The binder in this exercise covers a patch of beta strands, adjoining loops and nearby helices on an inositol-phosphate phosphatase from a Betaproteobacteria bacterium. It is a minibinder of 79 residues. Every structure here is computed, and every effect on binding is judged from those models rather than measured.

Target sequence: MASITSRYIVAQKIARKAGELAHDFFIRRRSLAIEAKGAQNYVTQADRTVEQLIFDELRREFPSDALLGEESASSFTASEDRVWVIDPVDGTHNFLRGARYYCVSIAYVEKGRREIGVVFDPEHDELFHAR

Starting binder: MTEELRISDDLTLTIERPKPRSSSPSSRFFYRFFERIGRLLLDPIFGPDADPDDPEYRRVEEYFRRRRERALREEEAAQ

In silico complex, binder last:
């Protein structure tokens, strides 16, 4: 029963929250630089944790909407009317190298049409959104 | 601070950002690294199969391209 406007507002809130979590992982990665051999596992853990946060929030707010994450994107079918497309830490190679350019992206697709796009850059505190 | 870019009658891009901090190099590195507009900023808005000749796509792409160029010039001037 939720409207496009409601989804738009909630997506912005979730993107900020997810980006703040991703930023926390990035800060801790720098403080842990002396354990470089674990960096890939750390990045994978961050990605999974941020994705789970977004999924949990979207499931709570929009339990009838389908959720499509980074690892499941290639198996998606077009039969779902309302779909969220999530990339929890876009720019993973940059994140792994300690570079300061990564973001969280959330998109909403309804009947095959992308209706909402939200990108949050936590390093620069910039939120981009369109509907 | 909120900026709105009217792309078409049906699409407005909104950017929310903090008040400017004149000495931060971080935003320049972010835009410089992604100097070619790609899926990082355009995919959530238009999707991976977006037509690059779509006028709405080009307007958004041009906005980010100008931001990258400005940021790069500011970084070079600060050297």
């Amino acid at each position: 029963m939720a409207s496009i406007t409601s989804r738009y507002i909630v997506a912005q809130k979730i993107a900020r929250k997810a980006g703040e979590l991703a930023h926390d992982f990035f800060i801790r990665r720098r403080s842990l630089a002396i354990e470089a051999k674990g960096a890939q596992n750390y990045v994978t853990q961050a990605d999974r944790t941020v994705e789970q946060l977004i999924f949990d929030e979207l499931r709570r707010e929009f339990p009838s909407d389908a959720l499509l994450g980074e690892e499941s994107a290639s198996s998606f079918t077009a039969s779902e009317d309302r779909v969220w497309v999530i990339d929890p830490v876009d720019g993973t190679h940059n994140f792994l190298r300690g570079a300061r350019y990564y973001c969280v992206s959330i998109a909403y697709v309804e009947k095959g049409r992308r209706e909402i796009g939200v990108v949050f850059d936590p390093e620069h505190d910039e939120l981009f959104h369109a509907r | 601070m909120t900026e709105e870019l009217r792309i078409s009658d049906d699409l407005t891009l909104t950017i929310e950002r903090p008040k400017p901090r004149s000495s931060s190099p971080s935003s320049r590195f972010f835009y410089r690294f992604f100097e070619r507009i790609g899926r990082l900023l355009l995919d959530p808005i238009f999707g991976p199969d977006a037509d690059p000749d779509d006028p709405e796509y080009r307007r958004v792409e041009e906005y980010f391209r100008r931001r990258r160029e400005r940021a790069l010039r500011e970084e070079e001037a600060a050297q």

Each mutant carries one mutation in the binder and is compared with the incumbent, the best design up to that point. The starting binder is the first incumbent.

If the L13K mutant, altered in the binder's second strand, were built, would it be expected to outdo the incumbent?

Result: Probably not; it is predicted to fall short. Neither the leucine version nor the lysine version can be placed reliably on the target, so there are no contacts to explain the difference. L13 stays.

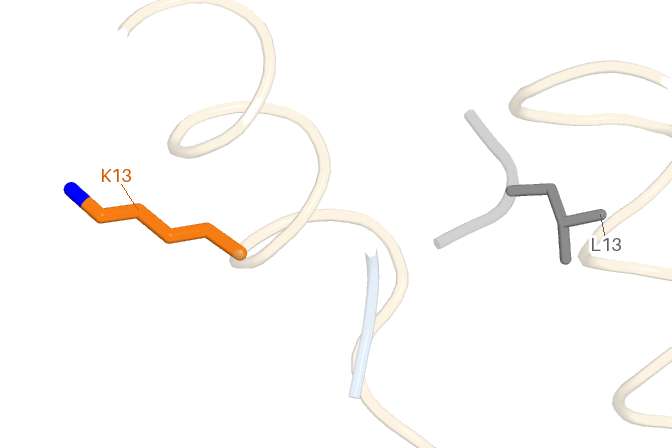
L13K with the old binder laid onto the new pose; close-ups show the old side chain in gray, the new one in orange and target residues in blue, though none is near enough to draw here. Only one of the repeated predictions is pictured each time, with dashes for its possible hydrogen bonds; the discussion ignores those that don't recur across predictions.

Can P18N, in the loop after that strand, be ordered with no expected loss of binding?

Result: Yes, predicted binding improves. The binder previously had no dependable placement, and now it docks, with a backbone hydrogen bond between N18 and the target's D125. Proline lacks a backbone NH and restricts the chain's shape, so replacing it may let the loop meet the target. P18N enters the incumbent.

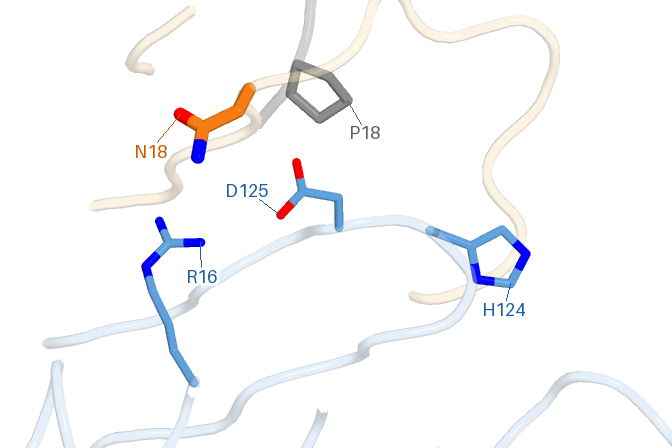
P18N with target residues R16, H124 and D125.

In the models, does E16L, in the second strand, favour binding or disfavour it?

Result: It strongly disfavours predicted binding. The binder's E16 forms a salt bridge with the target's R16, hydrogen-bonds to and rests against target H129, and pairs backbones with target L127. With leucine, no reliable docking remains. Leucine can supply neither the charge nor the side-chain hydrogen bond, which probably help hold the strand in register. E16 stays.

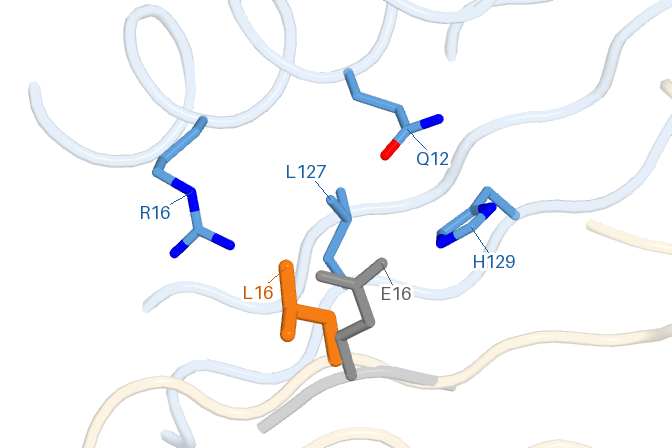
E16L with target residues Q12, R16, L127 and H129.

Is predicted binding lower or higher after the loop mutation N18L?

Result: Lower. The binder loses its well-defined placement, including the backbone hydrogen bond to the target's D125. Leucine has a backbone NH too, so merely avoiding proline is not enough. The loop may need a bend that asparagine adopts more readily. N18 stays.

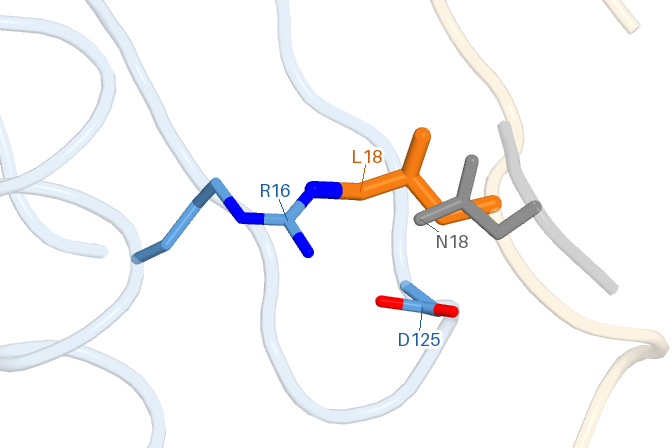
N18L with target residues R16 and D125.

Would F64I, in the binder's second helix, be expected to hurt its grip on the target?

Result: Yes, modelled binding weakens. F64 lies against the target's F128, whereas the isoleucine mutant finds no trustworthy position on the target. Both side chains are hydrophobic, but the shorter, branched isoleucine probably cannot match the reach and flat face of the ring. F64 stays.

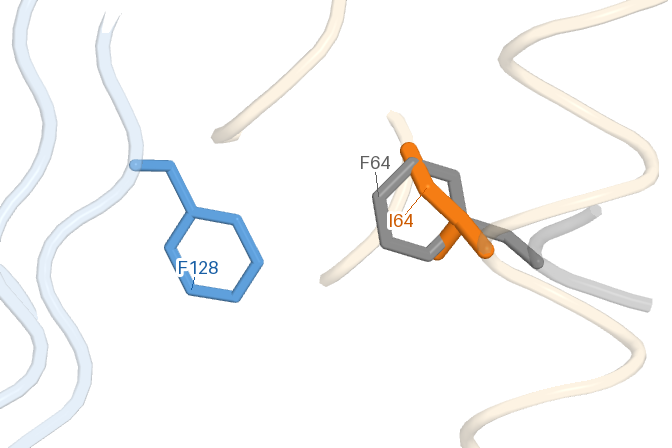
F64I with target residue F128.

Supposing R28E were made, in the loop before the first helix, would it be predicted to bind better than the incumbent?

Result: Probably not; the two come out about even. Neither arginine nor glutamate keeps a consistent contact with the target in these models, which likely explains why reversing the charge matters so little. The incumbent keeps R28.

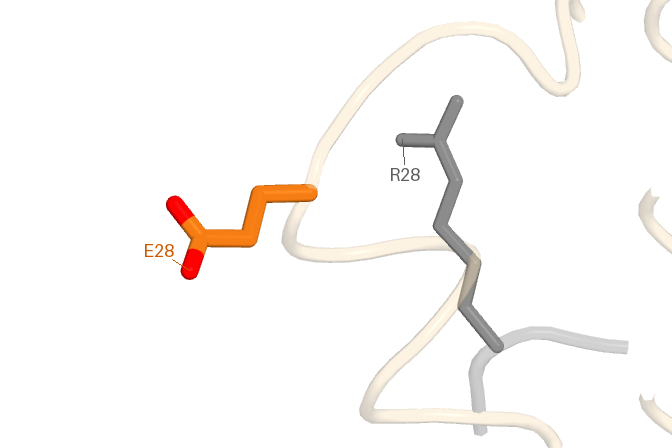
R28E with the old binder laid onto the new pose and no target residue near enough to draw.

Going by the predictions, can S24Y, in the same loop, be ordered without sacrificing binding?

Result: Yes, binding is expected to hold steady. Neither the small serine nor the large tyrosine engages the target consistently. Elsewhere, the binder's N18 gains a backbone-to-backbone hydrogen bond with target D125, but this brings no clear advantage. S24 stays.

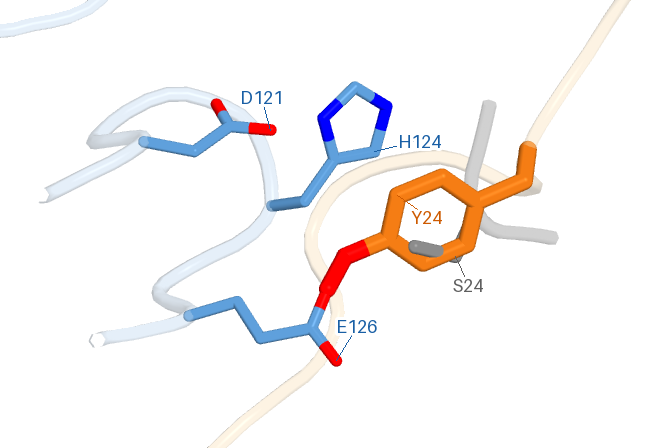
S24Y with target residues D121, H124 and E126.

Is the strand mutation L13R predicted to work for binding or against it?

Result: Heavily against it. L13 only grazes the target's F128, H129 and A130, yet with arginine the binder no longer docks convincingly. Lysine also fared badly here, which suggests that a long, charged side chain fits poorly where this strand meets the target. L13 stays.

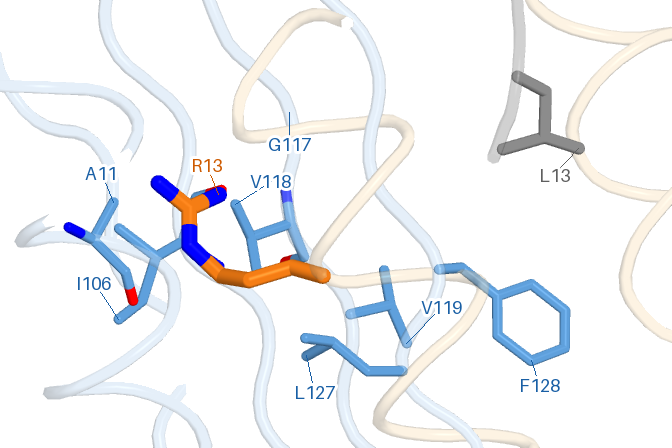
L13R laid onto the earlier design's pose, with target residues including V118, V119, L127 and F128.

Does computed binding fall or rise after P44N, in the binder's first helix?

Result: It rises by a large margin. P44 has no lasting contact with the target, while N44 hydrogen-bonds to target S105 and nestles against A107 and G117. The binder also shifts: its T12 pairs backbones with target R131, and its F30 settles against target H124.

Asparagine's compact amide can both donate and accept hydrogen bonds, which seems to suit these small target residues. Removing a proline may also ease the helix, and this mutant cannot separate the two effects. P44N joins P18N in the incumbent.

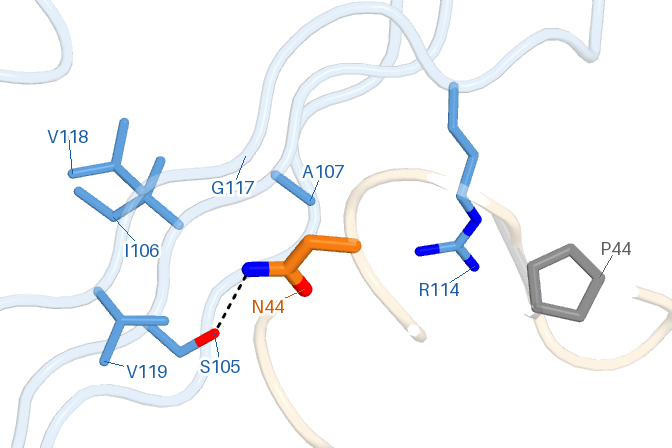
P44N with target residues including S105, A107, G117 and V118, the old binder laid onto the new pose.

Would F33A, also in the first helix, loosen the binder's modelled grip?

Result: No, predicted binding is about the same. F33 touches the target's Y101, Y102 and C103, while alanine reaches only Y101. A salt bridge appears between binder R21 and target E20. It may offset the lost packing, or the ring may contribute less than its contacts suggest. F33 stays.

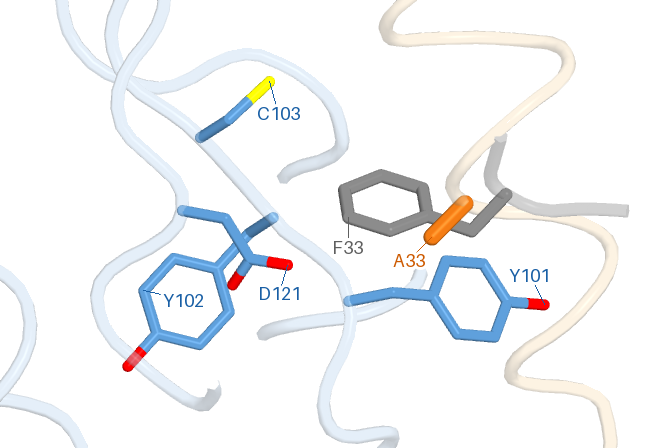
F33A with target residues Y101, Y102, C103 and D121.

If the loop mutant N18G were built, would it be expected to beat the incumbent?

Result: Most likely, yes; predicted binding improves. The backbone hydrogen bond that N18 makes to the target's D125 is, with glycine, a bond between the two backbones. Nearby, the binder's R21 gains a salt bridge with target E20, packing against H23 and a backbone pairing with E123.

Glycine and asparagine both tolerate backbone angles that are awkward for leucine and proline, so the whole series suggests that loop shape is what matters here. G18 is carried forward alongside N44.

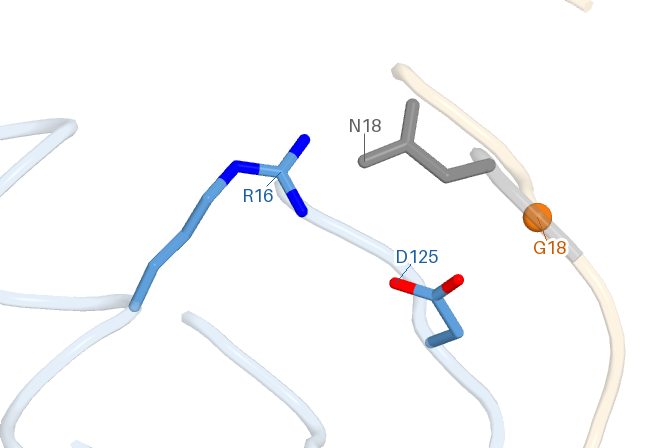
N18G with target residues R16 and D125.

Can R67L, in the second helix, be ordered without a predicted cost in binding?

Result: No, computed binding drops sharply. R67 forms a salt bridge with the target's E126, whereas leucine only brushes target F128. The binder's N44 also loses a hydrogen bond to the backbone of target V118. A light hydrophobic touch seems a poor substitute for the charge pair, which may help seat the binder as a whole. R67 stays.

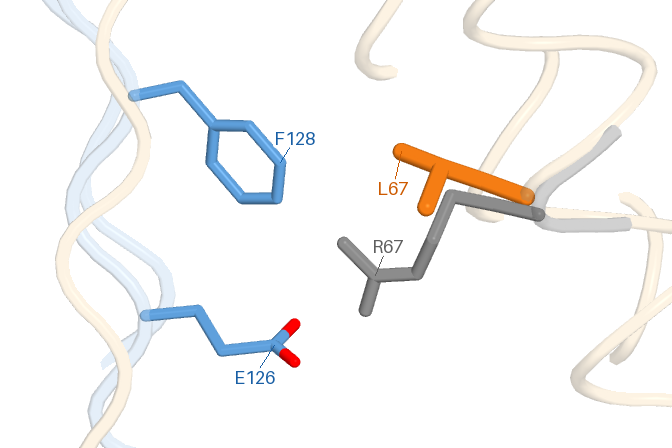
R67L with target residues E126 and F128.

Do the models favour or disfavour S22V, in the loop leading to the first helix?

Result: Neither, it seems; predicted binding is essentially unchanged. Serine just reaches the target's R100, and valine sits more fully against it. The binder's R21 also gains a hydrogen bond to target H23. These additions bring no clear benefit, perhaps because contacts made by a flexible loop are worth little. S22 stays.

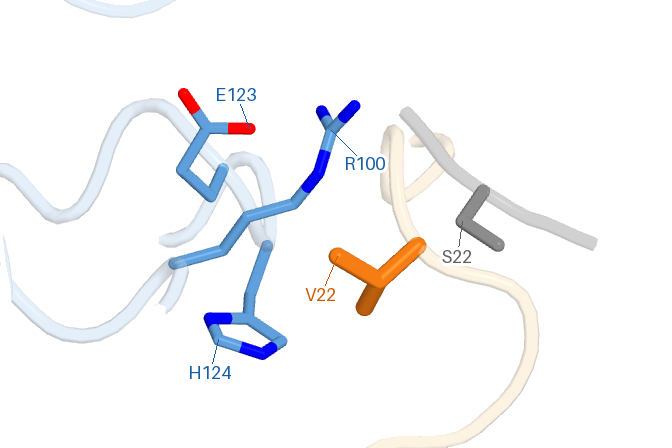
S22V with target residues R100, E123 and H124.

Is expected binding weaker or stronger after D43E, in the first helix?

Result: Neither; it is much the same. Both residues hydrogen-bond to the target's R114 through their backbone, so lengthening the acidic side chain plausibly changes little. A new hydrogen bond between binder S22 and target R100 does not tip the balance. D43 stays.

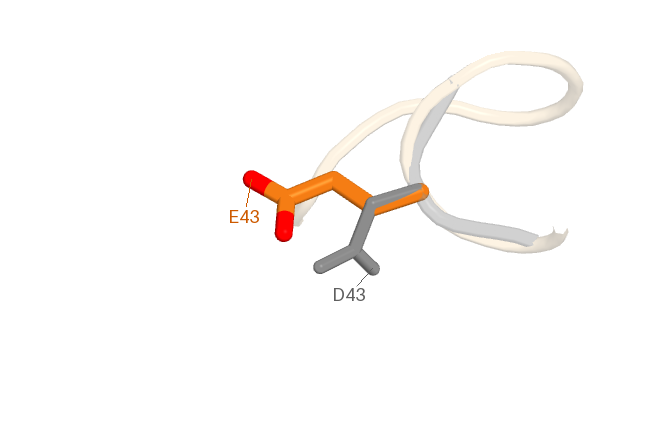
D43E, with no target residue near enough to draw.

Would F29Y, just before the first helix, be predicted to harm the binder's hold?

Result: No, modelled binding holds steady. F29 rests against the target's Y101, and tyrosine makes only glancing contact, with no hydrogen bond to the target from its added hydroxyl. Elsewhere, binder I15 comes to lie against target E126. These small changes may cancel. F29 stays.

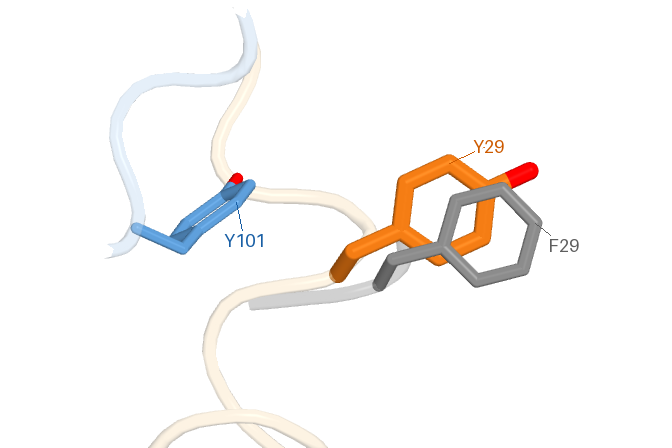
F29Y with target residue Y101.

Assuming R36L were built into the first helix, would the mutant be predicted to surpass the incumbent?

Result: Probably not; they are about level. R36 forms a salt bridge with the target's D90, while leucine only skims D90 and C103. The binder's L40 gains packing against target S105, which may compensate. Unlike the salt bridge from binder R67, this one appears dispensable. The incumbent still keeps R36.

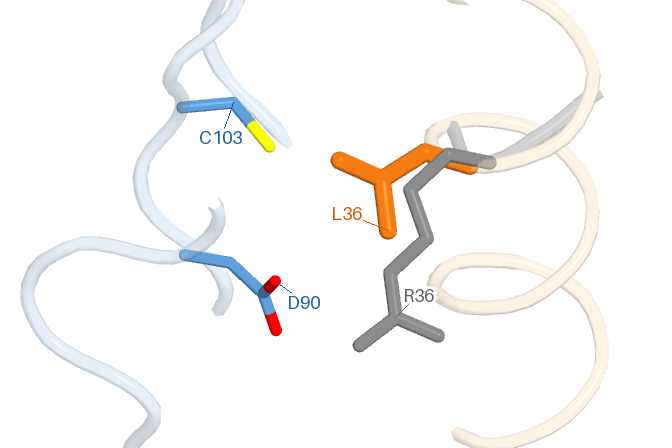
R36L with target residues D90 and C103.

Can the strand mutation L13F be ordered with binding expected to stay intact?

Result: No, predicted binding drops. Leucine lightly touches the target's H129 and A130, while phenylalanine presses against target F128. Despite that added packing, the binder's N44 loses its hydrogen bond to the backbone of target V118. Lysine, arginine and phenylalanine all reach farther than leucine and all do worse, so limited room is a plausible common cause. L13 stays.

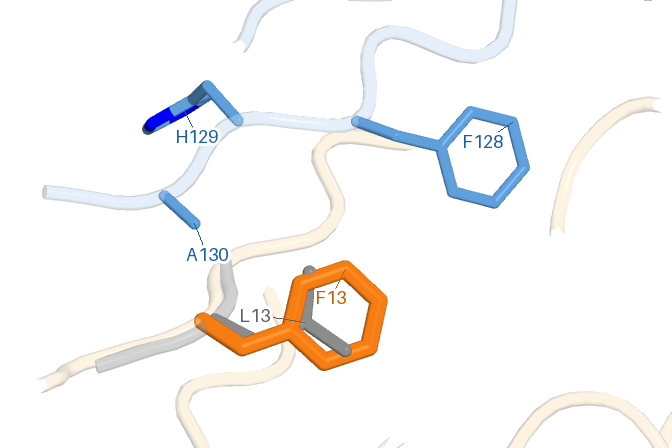
L13F with target residues F128, H129 and A130.

Is the loop mutation S22E predicted to help binding or hinder it?

Result: Neither, apparently. Where serine hardly meets the target's R100, glutamate forms salt bridges with target R30 and R100, lies against R100 and adds a backbone hydrogen bond to it. The contacts alone do not explain the tie. Exposed charge pairs often gain little over contact with water, and valine's similar result suggests a tolerant position. S22 stays.

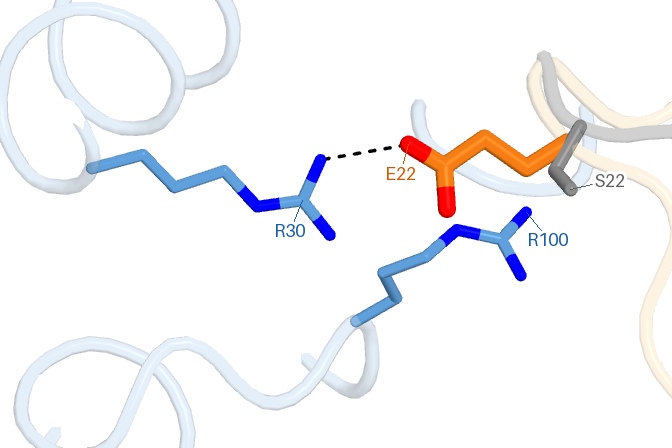
S22E with target residues R30 and R100.

Is modelled binding lower or higher after I45L, in the first helix?

Result: Higher. Isoleucine and leucine both sit against the target's A130, and farther away the binder's S27 gains a backbone hydrogen bond to target Y101. The local contact does not account for the gain. Leucine generally suits a helix better, and its different branching may let the binder settle more comfortably. I45L enters the incumbent.

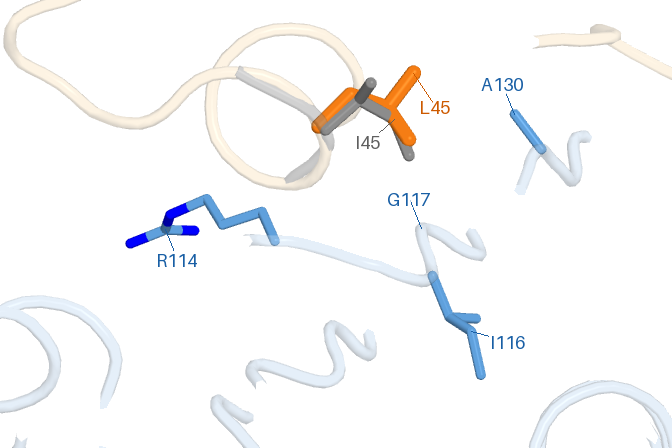
I45L with target residues R114, I116, G117 and A130.

The best design overall therefore differs from the start by P18G, P44N and I45L. Its predicted binding is far better, and its interface is modelled with confidence.

Final binder: MTEELRISDDLTLTIERGKPRSSSPSSRFFYRFFERIGRLLLDNLFGPDADPDDPEYRRVEEYFRRRRERALREEEAAQ

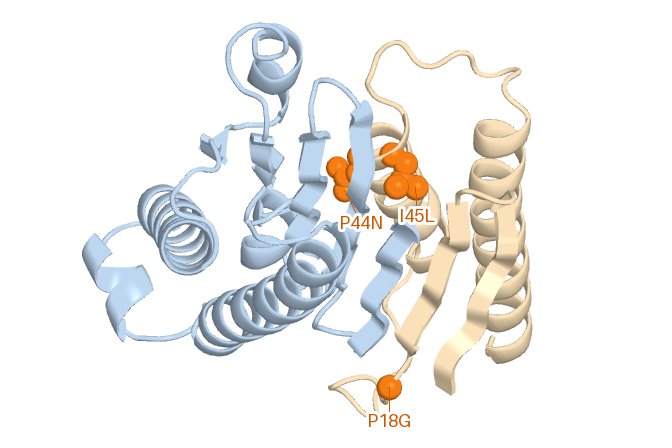
The whole final complex, with the target in pale blue, the binder in pale orange and the side chains that differ from the start as orange spheres.

For this target, the predictions favour a binder strand that pairs with the target's edge, with binder T12, T14 and E16 bonding to the backbones of target R131, H129 and L127. They favour an acidic side chain at binder position 16, facing target R16 and H129, and leucine at 13. Glycine is the best residue tried at 18, where the backbone meets target D125 and the loop carries binder R21 toward target E20 and E123.

In the binder's helices, the models prefer asparagine at 44, a small polar side chain that bonds to target S105 and the backbones of I106 and V118. They also prefer leucine at 45 against target A130, an aromatic ring at 64 against target F128, and a positive charge at 67 opposite target E126. Binder I37 and L41 add hydrophobic packing around target V119, though neither is tested here.

The substitutions tried at binder positions 22, 24, 28, 29, 33, 36 and 43 make little predicted difference, even when they add or remove contacts. What the predictions advise against is proline at 18 or 44, leucine at 18, longer or bulkier side chains at 13, isoleucine in place of the ring at 64, and trading the charges at 16 or 67 for leucine.